Side-chain swaps in an antibody Fv directed at a bacterial PilT domain protein

An aspartate on a loop of the target, a bacterial PilT protein domain-containing protein, meets both chains of the antibody Fv examined here. The rest of that loop and the neighbouring helices make up most of the site. All structures and outcomes below are computed predictions, and none has been tested at the bench.

The target sequence is: MGRTEQPRLVHLDTHVVIWLYEGRDEQFSPAARAYIERGPCCISPMVRLELQYLYEVGRNDLDAETVLTALRQIMDLGIARADFDAVVQSALLLTWTRDAFDRLIAANAQHDGALLVTRDQRIREHFAGAVW

The starting Fv is: VH: EVQLQESGPSLVKPSQTLSLTCSVTGDSVTNLYWSWIRKFPGNKLEYMGYITVEGLPYYHPSLKSRISITRDTSKNQYYLQLNSVTTEDTATYYCASNGKGVWGAGTTVTVSS VL: DIVLTQSPATLSVTPGDSVSLSCRASQSVGRALHWYQQKSHESPRLLIKYASESMSGIPSRFSGSGSGTDFTLSINSVETEDFGMYFCQQRLLLPYTFGGGTKLEIK

The two are predicted to dock like this:
Amino acid sequence: MGRTEQPRLVHLDTHVVIWLYEGRDEQFSPAARAYIERGPCCISPMVRLELQYLYEVGRNDLDAETVLTALRQIMDLGIARADFDAVVQSALLLTWTRDAFDRLIAANAQHDGALLVTRDQRIREHFAGAVW
Amino acid sequence: EVQLQESGPSLVKPSQTLSLTCSVTGDSVTNLYWSWIRKFPGNKLEYMGYITVEGLPYYHPSLKSRISITRDTSKNQYYLQLNSVTTEDTATYYCASNGKGVWGAGTTVTVSS
Amino acid sequence: DIVLTQSPATLSVTPGDSVSLSCRASQSVGRALHWYQQKSHESPRLLIKYASESMSGIPSRFSGSGSGTDFTLSINSVETEDFGMYFCQQRLLLPYTFGGGTKLEIK
């Protein structure tokens, strides 16, 4: 009966960003791929910070700016602009995780009224906006 | 302090599989991205692919149908397998840490009948 | 694939000269351009990452500059151990690619 004519904002978690950069189509479900292709897509600033952290500890090979610069050549990718304290306040309610990156990334998507594309099992089990 | 050493055959016949081993010391094979790079006669370098800290490989599109990069965490090694080789696969093969810029000494492989 | 064109193909110099090696990309690579040195019978060594960031232990006479499509490796006062091949590499877009190299040789 009802139909949605406006695409809902789609947040991407850090692993999704890395897999998109690396062209790892096999990591995505058909639904995740469809959400990303429809867009519009963005990331929390915490995803930028986590990309840089992974680079500094050697678990990713490229720094955050390189990954994001490369992705912006092949897709529109925004940075979420919600007030940081408001996002943190939303994060206080997400007690199902103690991982600060996951918690703030989910809270940022929640605050924006967005979906979050993530394969993370714990996020998908507890965050209604998580899609895969 | 990270050191890498290639090992494997120096001669492979056309249509066979080239198999090389990279032995890693000074760090765990699970802690960094590790790559294979080859240098053809004439000094042309080709980035063949890598394996991530999660064990996920990336392959150059031109090699994707016949290349495999894998690892063995208990031996602290990672491997290159290149199927169906031709004389055009004659090159010096290097293993390398992708981000630290450390390369092995290289091993020259000739593909010839 | 991003093509990197290095020029000149060969540089013949006397020790003590200062030189510049060029690398041009077929499209912007931002600052994701790296420089390697390979001496005869040795493996390549990373000199400069991200256009201008010198690796630990690299002599200060080596420096990198540029962004986008045009990059330069400078060697101030070339020393005899500097002779060999120099390659640029882009690591912005997969597949990563190398330039064809510049040979630095004694005049």

Numbering is sequential along each chain and follows no antibody scheme. Binder residues carry the prefix VH or VL, while target residues, such as that aspartate, D61, carry none. Each variant is built on and compared with the working design, the best one so far.

The first swap is VH L56I, in CDR-H2, where the leucine lies against R24 and Q27 and hydrogen-bonds to R24 through its backbone. The variant is predicted to bind the target worse and is dropped. Isoleucine keeps only the packing with R24, and VH Y50 no longer rests on E22. Since the two side chains are isomers, the likely cause is shape, with a branch next to the backbone fitting this surface less well.

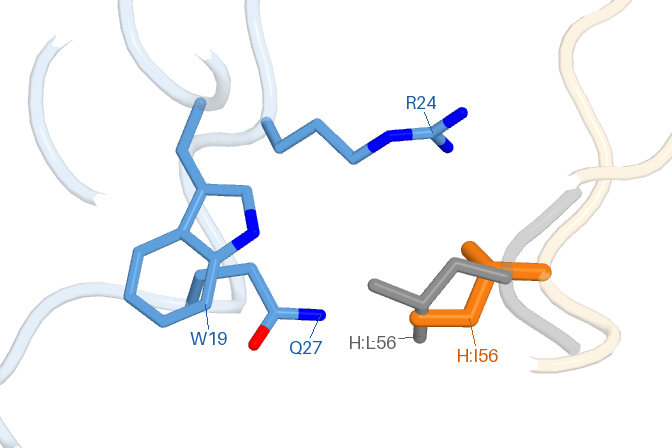
VH L56I is shown with the old side chain in gray, the new one in orange and target residues W19, R24 and Q27 in blue. Here and below, any dashes link polar atoms that lie close in one sampled model; a bond that most other predictions lack is treated as absent in the text.

VH L56D + VL L92Y changes the same leucine along with one in CDR-L3, which touches T66, T69 and A70 and makes a backbone hydrogen bond to Y21. Set against the working design, this variant is modelled as a far weaker binder. It has no reliable placement on the target, so contacts cannot explain the loss, and neither swap can be blamed alone.

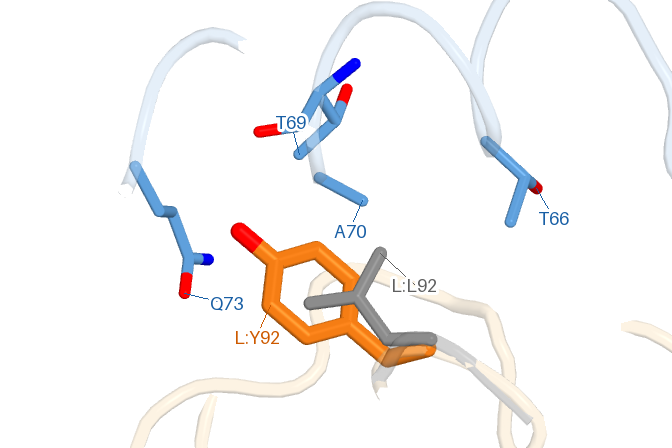
VL L92Y is laid onto the earlier pose beside T66, T69, A70 and Q73.

VH Y50E replaces a CDR-H2 tyrosine that lies against E22 and hydrogen-bonds to it. The swap is predicted to leave binding about unchanged and is not kept. The glutamate sits near the like charges of E22 and D61, and VL L94 loses touch with Y21 and E22. Meanwhile VH E54 gains packing and a hydrogen bond with W19, which may offset those costs.

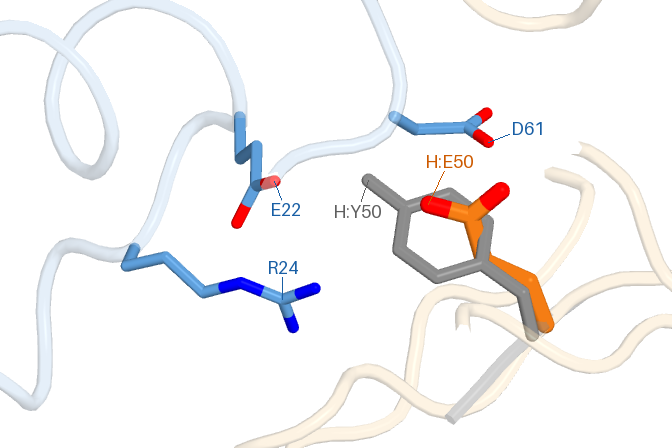
VH Y50E is shown with E22, R24 and D61.

VH Y33L alters a CDR-H1 tyrosine that hydrogen-bonds to E22 and N60 and presses against N60 and D61. The variant is expected to bind better and becomes the working design. Leucine still touches D61, and its backbone now hydrogen-bonds to that of G58. VL R91 gains packing with D61 and VL Y96 with L62, although VH L56 loses its backbone bond to R24 and VL L92 its contact with T66. The smaller side chain probably lets the target loop settle closer, repaying the lost polar contacts.

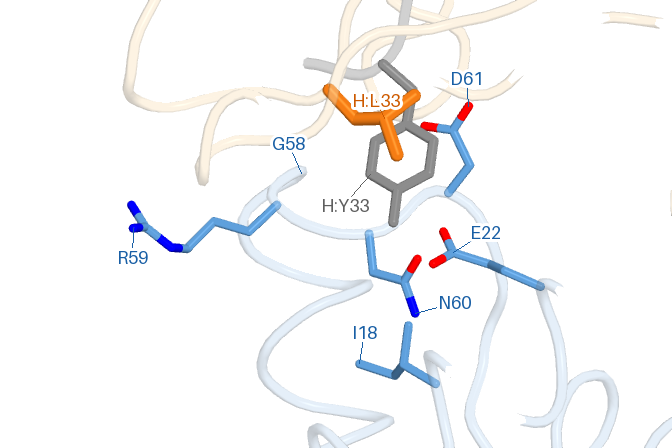
VH Y33L is shown with E22, G58, R59, N60 and D61.

VH T52L + VL R31G replaces a CDR-H2 threonine that grazes E22 and R24, and a CDR-L1 arginine that forms a salt bridge with D63. Beside the working design, the variant is computed to be a much weaker binder, and no dependable pose emerges. Crowding by the leucine and loss of the charge pair are both plausible causes, but they cannot be separated here.

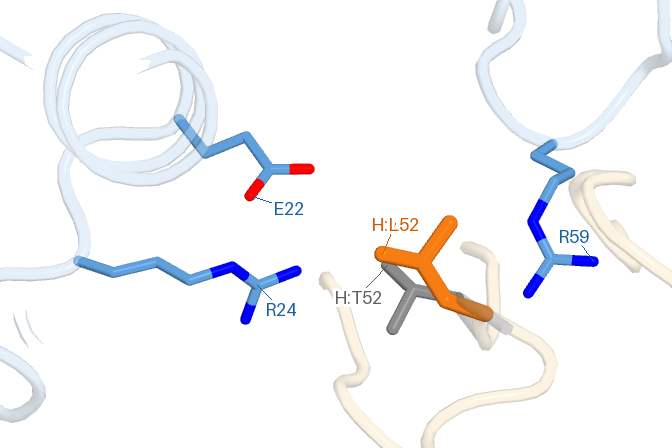
VH T52L is superposed on the earlier pose near E22, R24 and R59.

VH S35E changes a CDR-H1 serine that only just reaches D61. The swap is predicted to make the Fv a far poorer binder. The new carboxylate lies close to that of D61, the backbone bond from VH G99 to D61 disappears, and VL Y96 parts from L62. Repulsion, perhaps with added bulk, seems to disturb the groups that hold the aspartate.

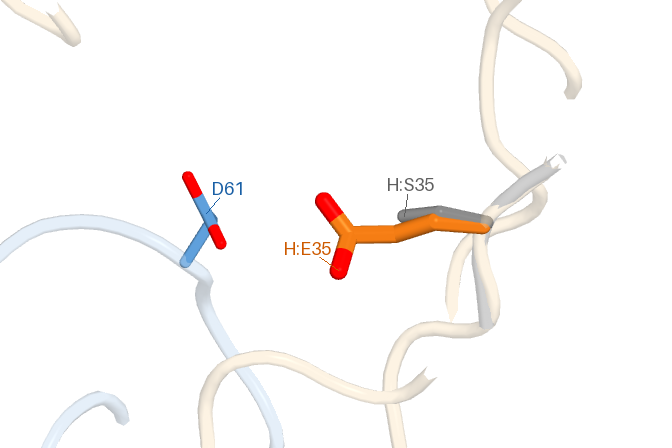
VH S35E is shown with D61.

VH G99K gives a side chain to the CDR-H3 glycine whose backbone hydrogen-bonds to D61. The variant is predicted to bind worse. The lysine lies against Y55 and G58 without pairing with the aspartate, and the backbone bond is lost. VH N98 gains packing with D61, but VL R91 loses its packing and salt bridge there, and VL R31 its bridge to D63. Making room for lysine apparently breaks existing charge pairs, so a positive charge near an acidic loop is no guarantee of a gain.

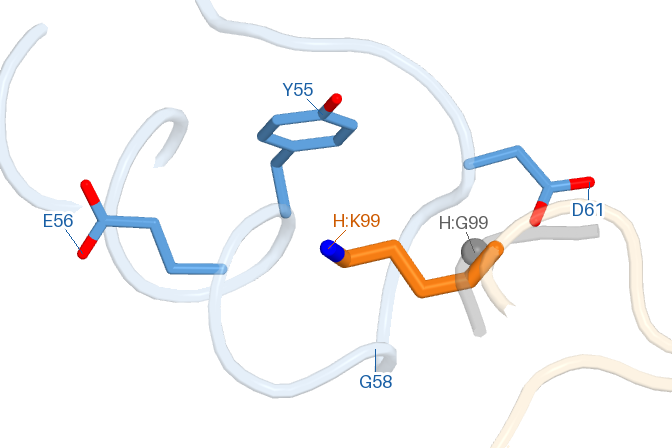
VH G99K is shown with Y55, E56, G58 and D61.

VH L32P replaces a CDR-H1 leucine that rests on G58. Relative to the working design, the variant is modelled as a far weaker binder, and its position on the target is uncertain. Proline restricts the backbone and lacks an amide hydrogen, so it may distort the stretch where the adjacent VH L33 bonds to G58.

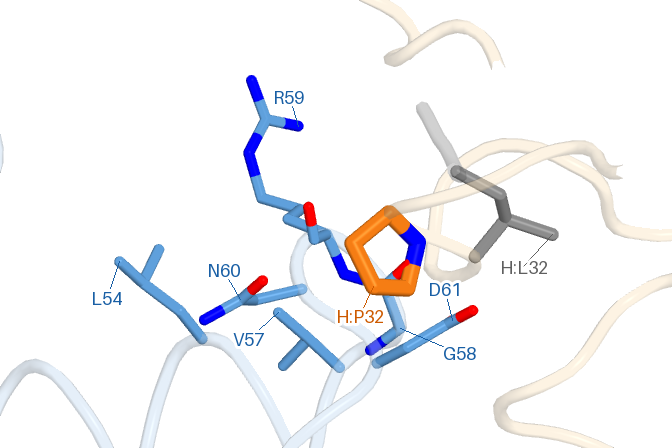
VH L32P is laid onto the earlier pose beside V57, G58, R59, N60 and D61.

VH E54L + VL A32S alters a CDR-H2 glutamate that hydrogen-bonds to H15 and a CDR-L1 alanine in glancing contact with T66. The pair is predicted to leave the Fv a much poorer binder, again without a trustworthy pose. A leucine side chain cannot make the bond to H15, which may matter, though the serine could also contribute.

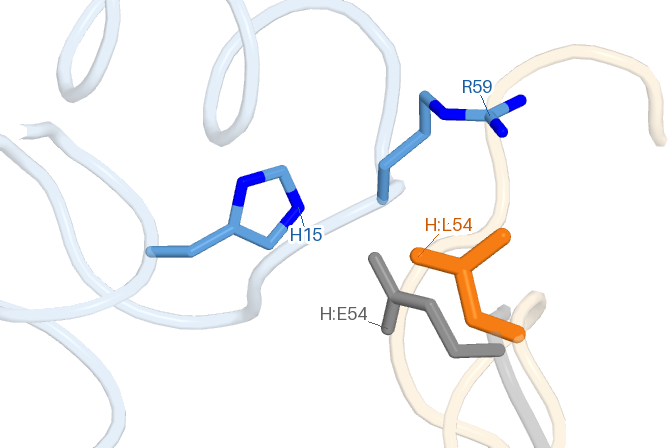
VH E54L is superposed on the earlier pose near H15 and R59.

VL L92T shortens the CDR-L3 leucine that covers T69 and A70 and bonds through its backbone to Y21. The variant is expected to bind far worse. Threonine keeps the backbone bond but loses the packing, while VL Y96 loses its hydrogen bond to Y21 and VH Y50 its packing with E22. A small polar side chain is probably unable to cover this face of the helix.

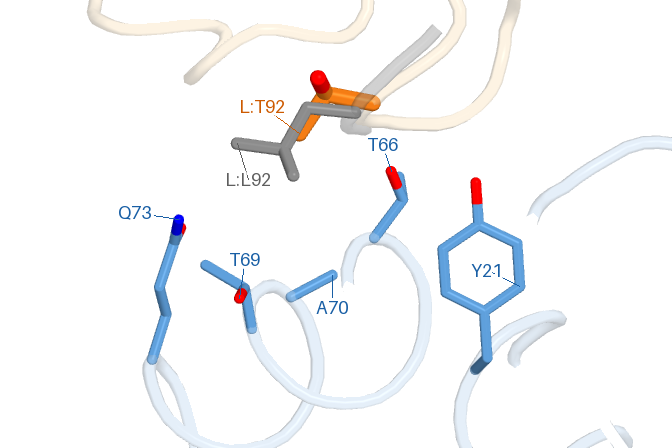
VL L92T is shown with Y21, T66, T69, A70 and Q73.

VH G99K + VL L94H changes the glycine that bonds to D61 and a CDR-L3 leucine lying across Y21 and E22. Set against the working design, which still carries only VH Y33L, the variant is a far weaker binder in the prediction. Lysine gives up D61 to touch G58 and hydrogen-bond to the backbone of Y55, and histidine retains only Y21. VH L33 trades its bond to G58 for packing with R59 and N60, VH E54 loses H15, and VH L56 loses Q27. Since the lysine alone costs less, the histidine probably adds to the disruption.

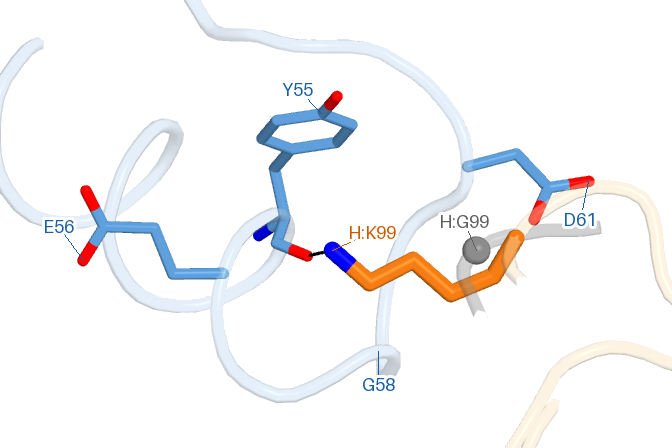
The VH G99K swap of this pair is shown with Y55, E56, G58 and D61.

VL R91K + VL L92F changes adjacent CDR-L3 residues, the arginine that lies against D61 in a salt bridge and the leucine over T69 and A70. The pair is predicted to make the Fv a better binder, and both swaps join the working design. Lysine preserves the bridge and touches L62, while phenylalanine keeps the leucine's contacts and extends to Q73. The bridge from VL R31 to D63 is lost, as are the contact of VL L93 with A70 and the bond from VL Y96 to Y21. Broader coverage of the helix with D61 still paired may explain the gain, but neither swap is tested alone.

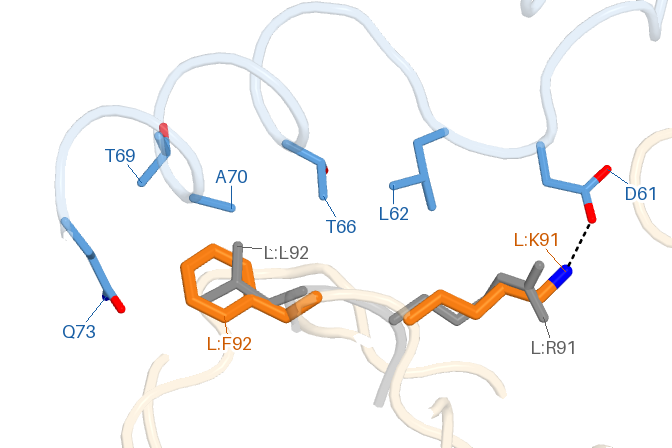
VL R91K + VL L92F is shown with D61, L62, T66, T69, A70 and Q73.

VH E54T + VH L56Y replaces the glutamate bonded to H15 and the leucine against R24 and Q27. The variant is computed to bind far worse and has no well-defined pose. Threonine may be too short to reach H15, or tyrosine too large for the leucine's place, but there are no contacts to decide between these readings.

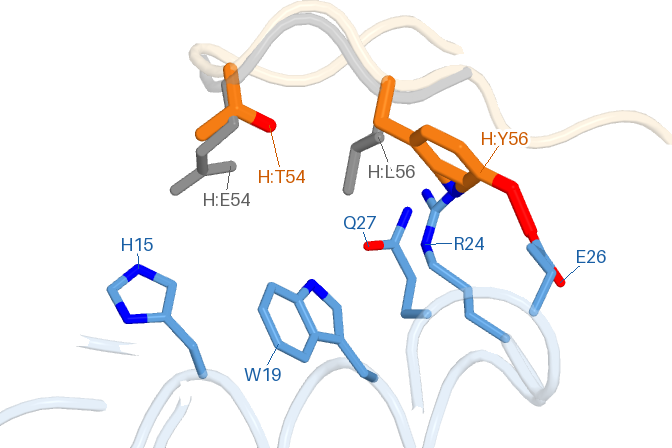
VH E54T + VH L56Y is shown with H15, W19, R24, E26 and Q27.

VH L32F puts an aromatic ring in place of the leucine resting on G58. Compared with the working design, the variant is modelled as a roughly equivalent binder and is not adopted. Phenylalanine touches the same glycine and nothing new, suggesting that extra bulk here is tolerated but unused.

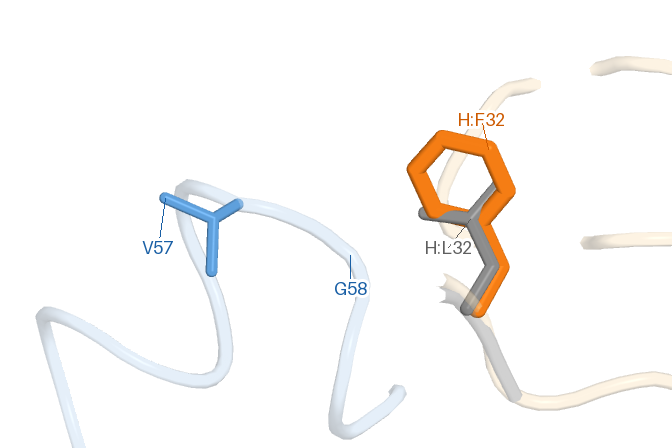
VH L32F is shown with V57 and G58.

VL S52T changes a CDR-L2 serine that has no consistent contact with the target. The swap is predicted to leave binding much the same and is not retained. Threonine also stays clear of the target, and although the bridge from VL R31 to D63 returns, it brings no evident benefit.

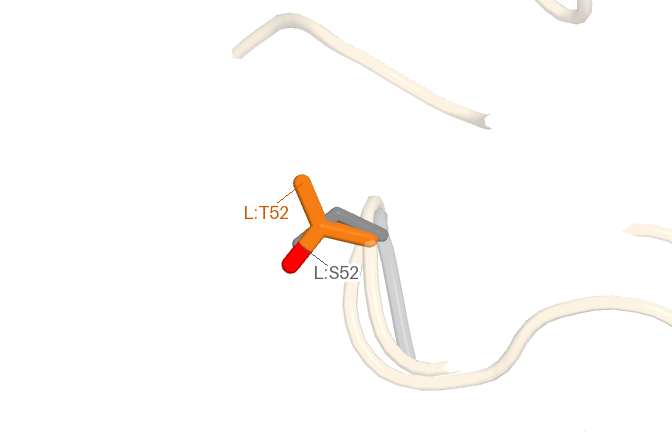
VL S52T is shown with no target residue near enough to draw.

The best design overall carries VH Y33L + VL R91K + VL L92F. It is predicted to bind far better than the starting Fv, and its interface is modelled with confidence.

Its sequence is: VH: EVQLQESGPSLVKPSQTLSLTCSVTGDSVTNLLWSWIRKFPGNKLEYMGYITVEGLPYYHPSLKSRISITRDTSKNQYYLQLNSVTTEDTATYYCASNGKGVWGAGTTVTVSS VL: DIVLTQSPATLSVTPGDSVSLSCRASQSVGRALHWYQQKSHESPRLLIKYASESMSGIPSRFSGSGSGTDFTLSINSVETEDFGMYFCQQKFLLPYTFGGGTKLEIK

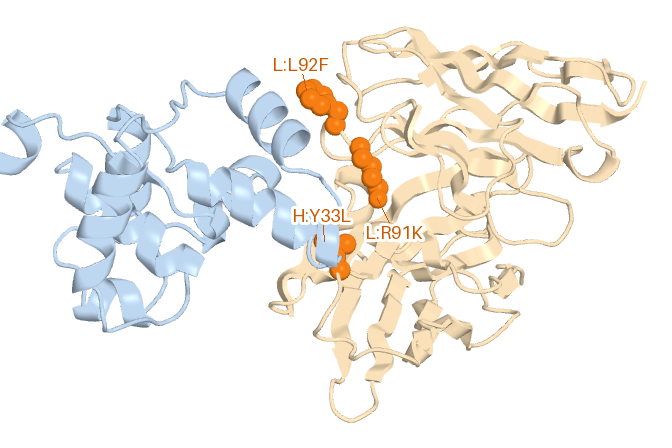
The whole final complex is shown with the target in pale blue, the binder in pale orange and the side chains that differ from the start as orange spheres.

The predictions favor a binder that closely surrounds D61, with a positive side chain at VL 91, glycine at VH 99 offering its backbone, and leucine in preference to tyrosine at VH 33, where the main chain pairs with G58. They also favor a large nonpolar residue at VL 92 over T69 and A70, with phenylalanine, alongside lysine at VL 91, reaching Q73. Around this core, the favored design keeps leucine at VH 56 against R24 and Q27, leucine at VL 94 against Y21 and E22, and glutamate at VH 54 for H15, although the last two are varied only in paired swaps. Either leucine or phenylalanine serves at VH 32.

The predictions argue against glutamate at VH 35 beside D61, lysine at VH 99, proline at VH 32, isoleucine at VH 56 and threonine at VL 92. On this evidence, the target prefers nonpolar cover on its helices and a snug fit around its loop aspartate, with the salt bridge and backbone hydrogen bond to that residue left intact.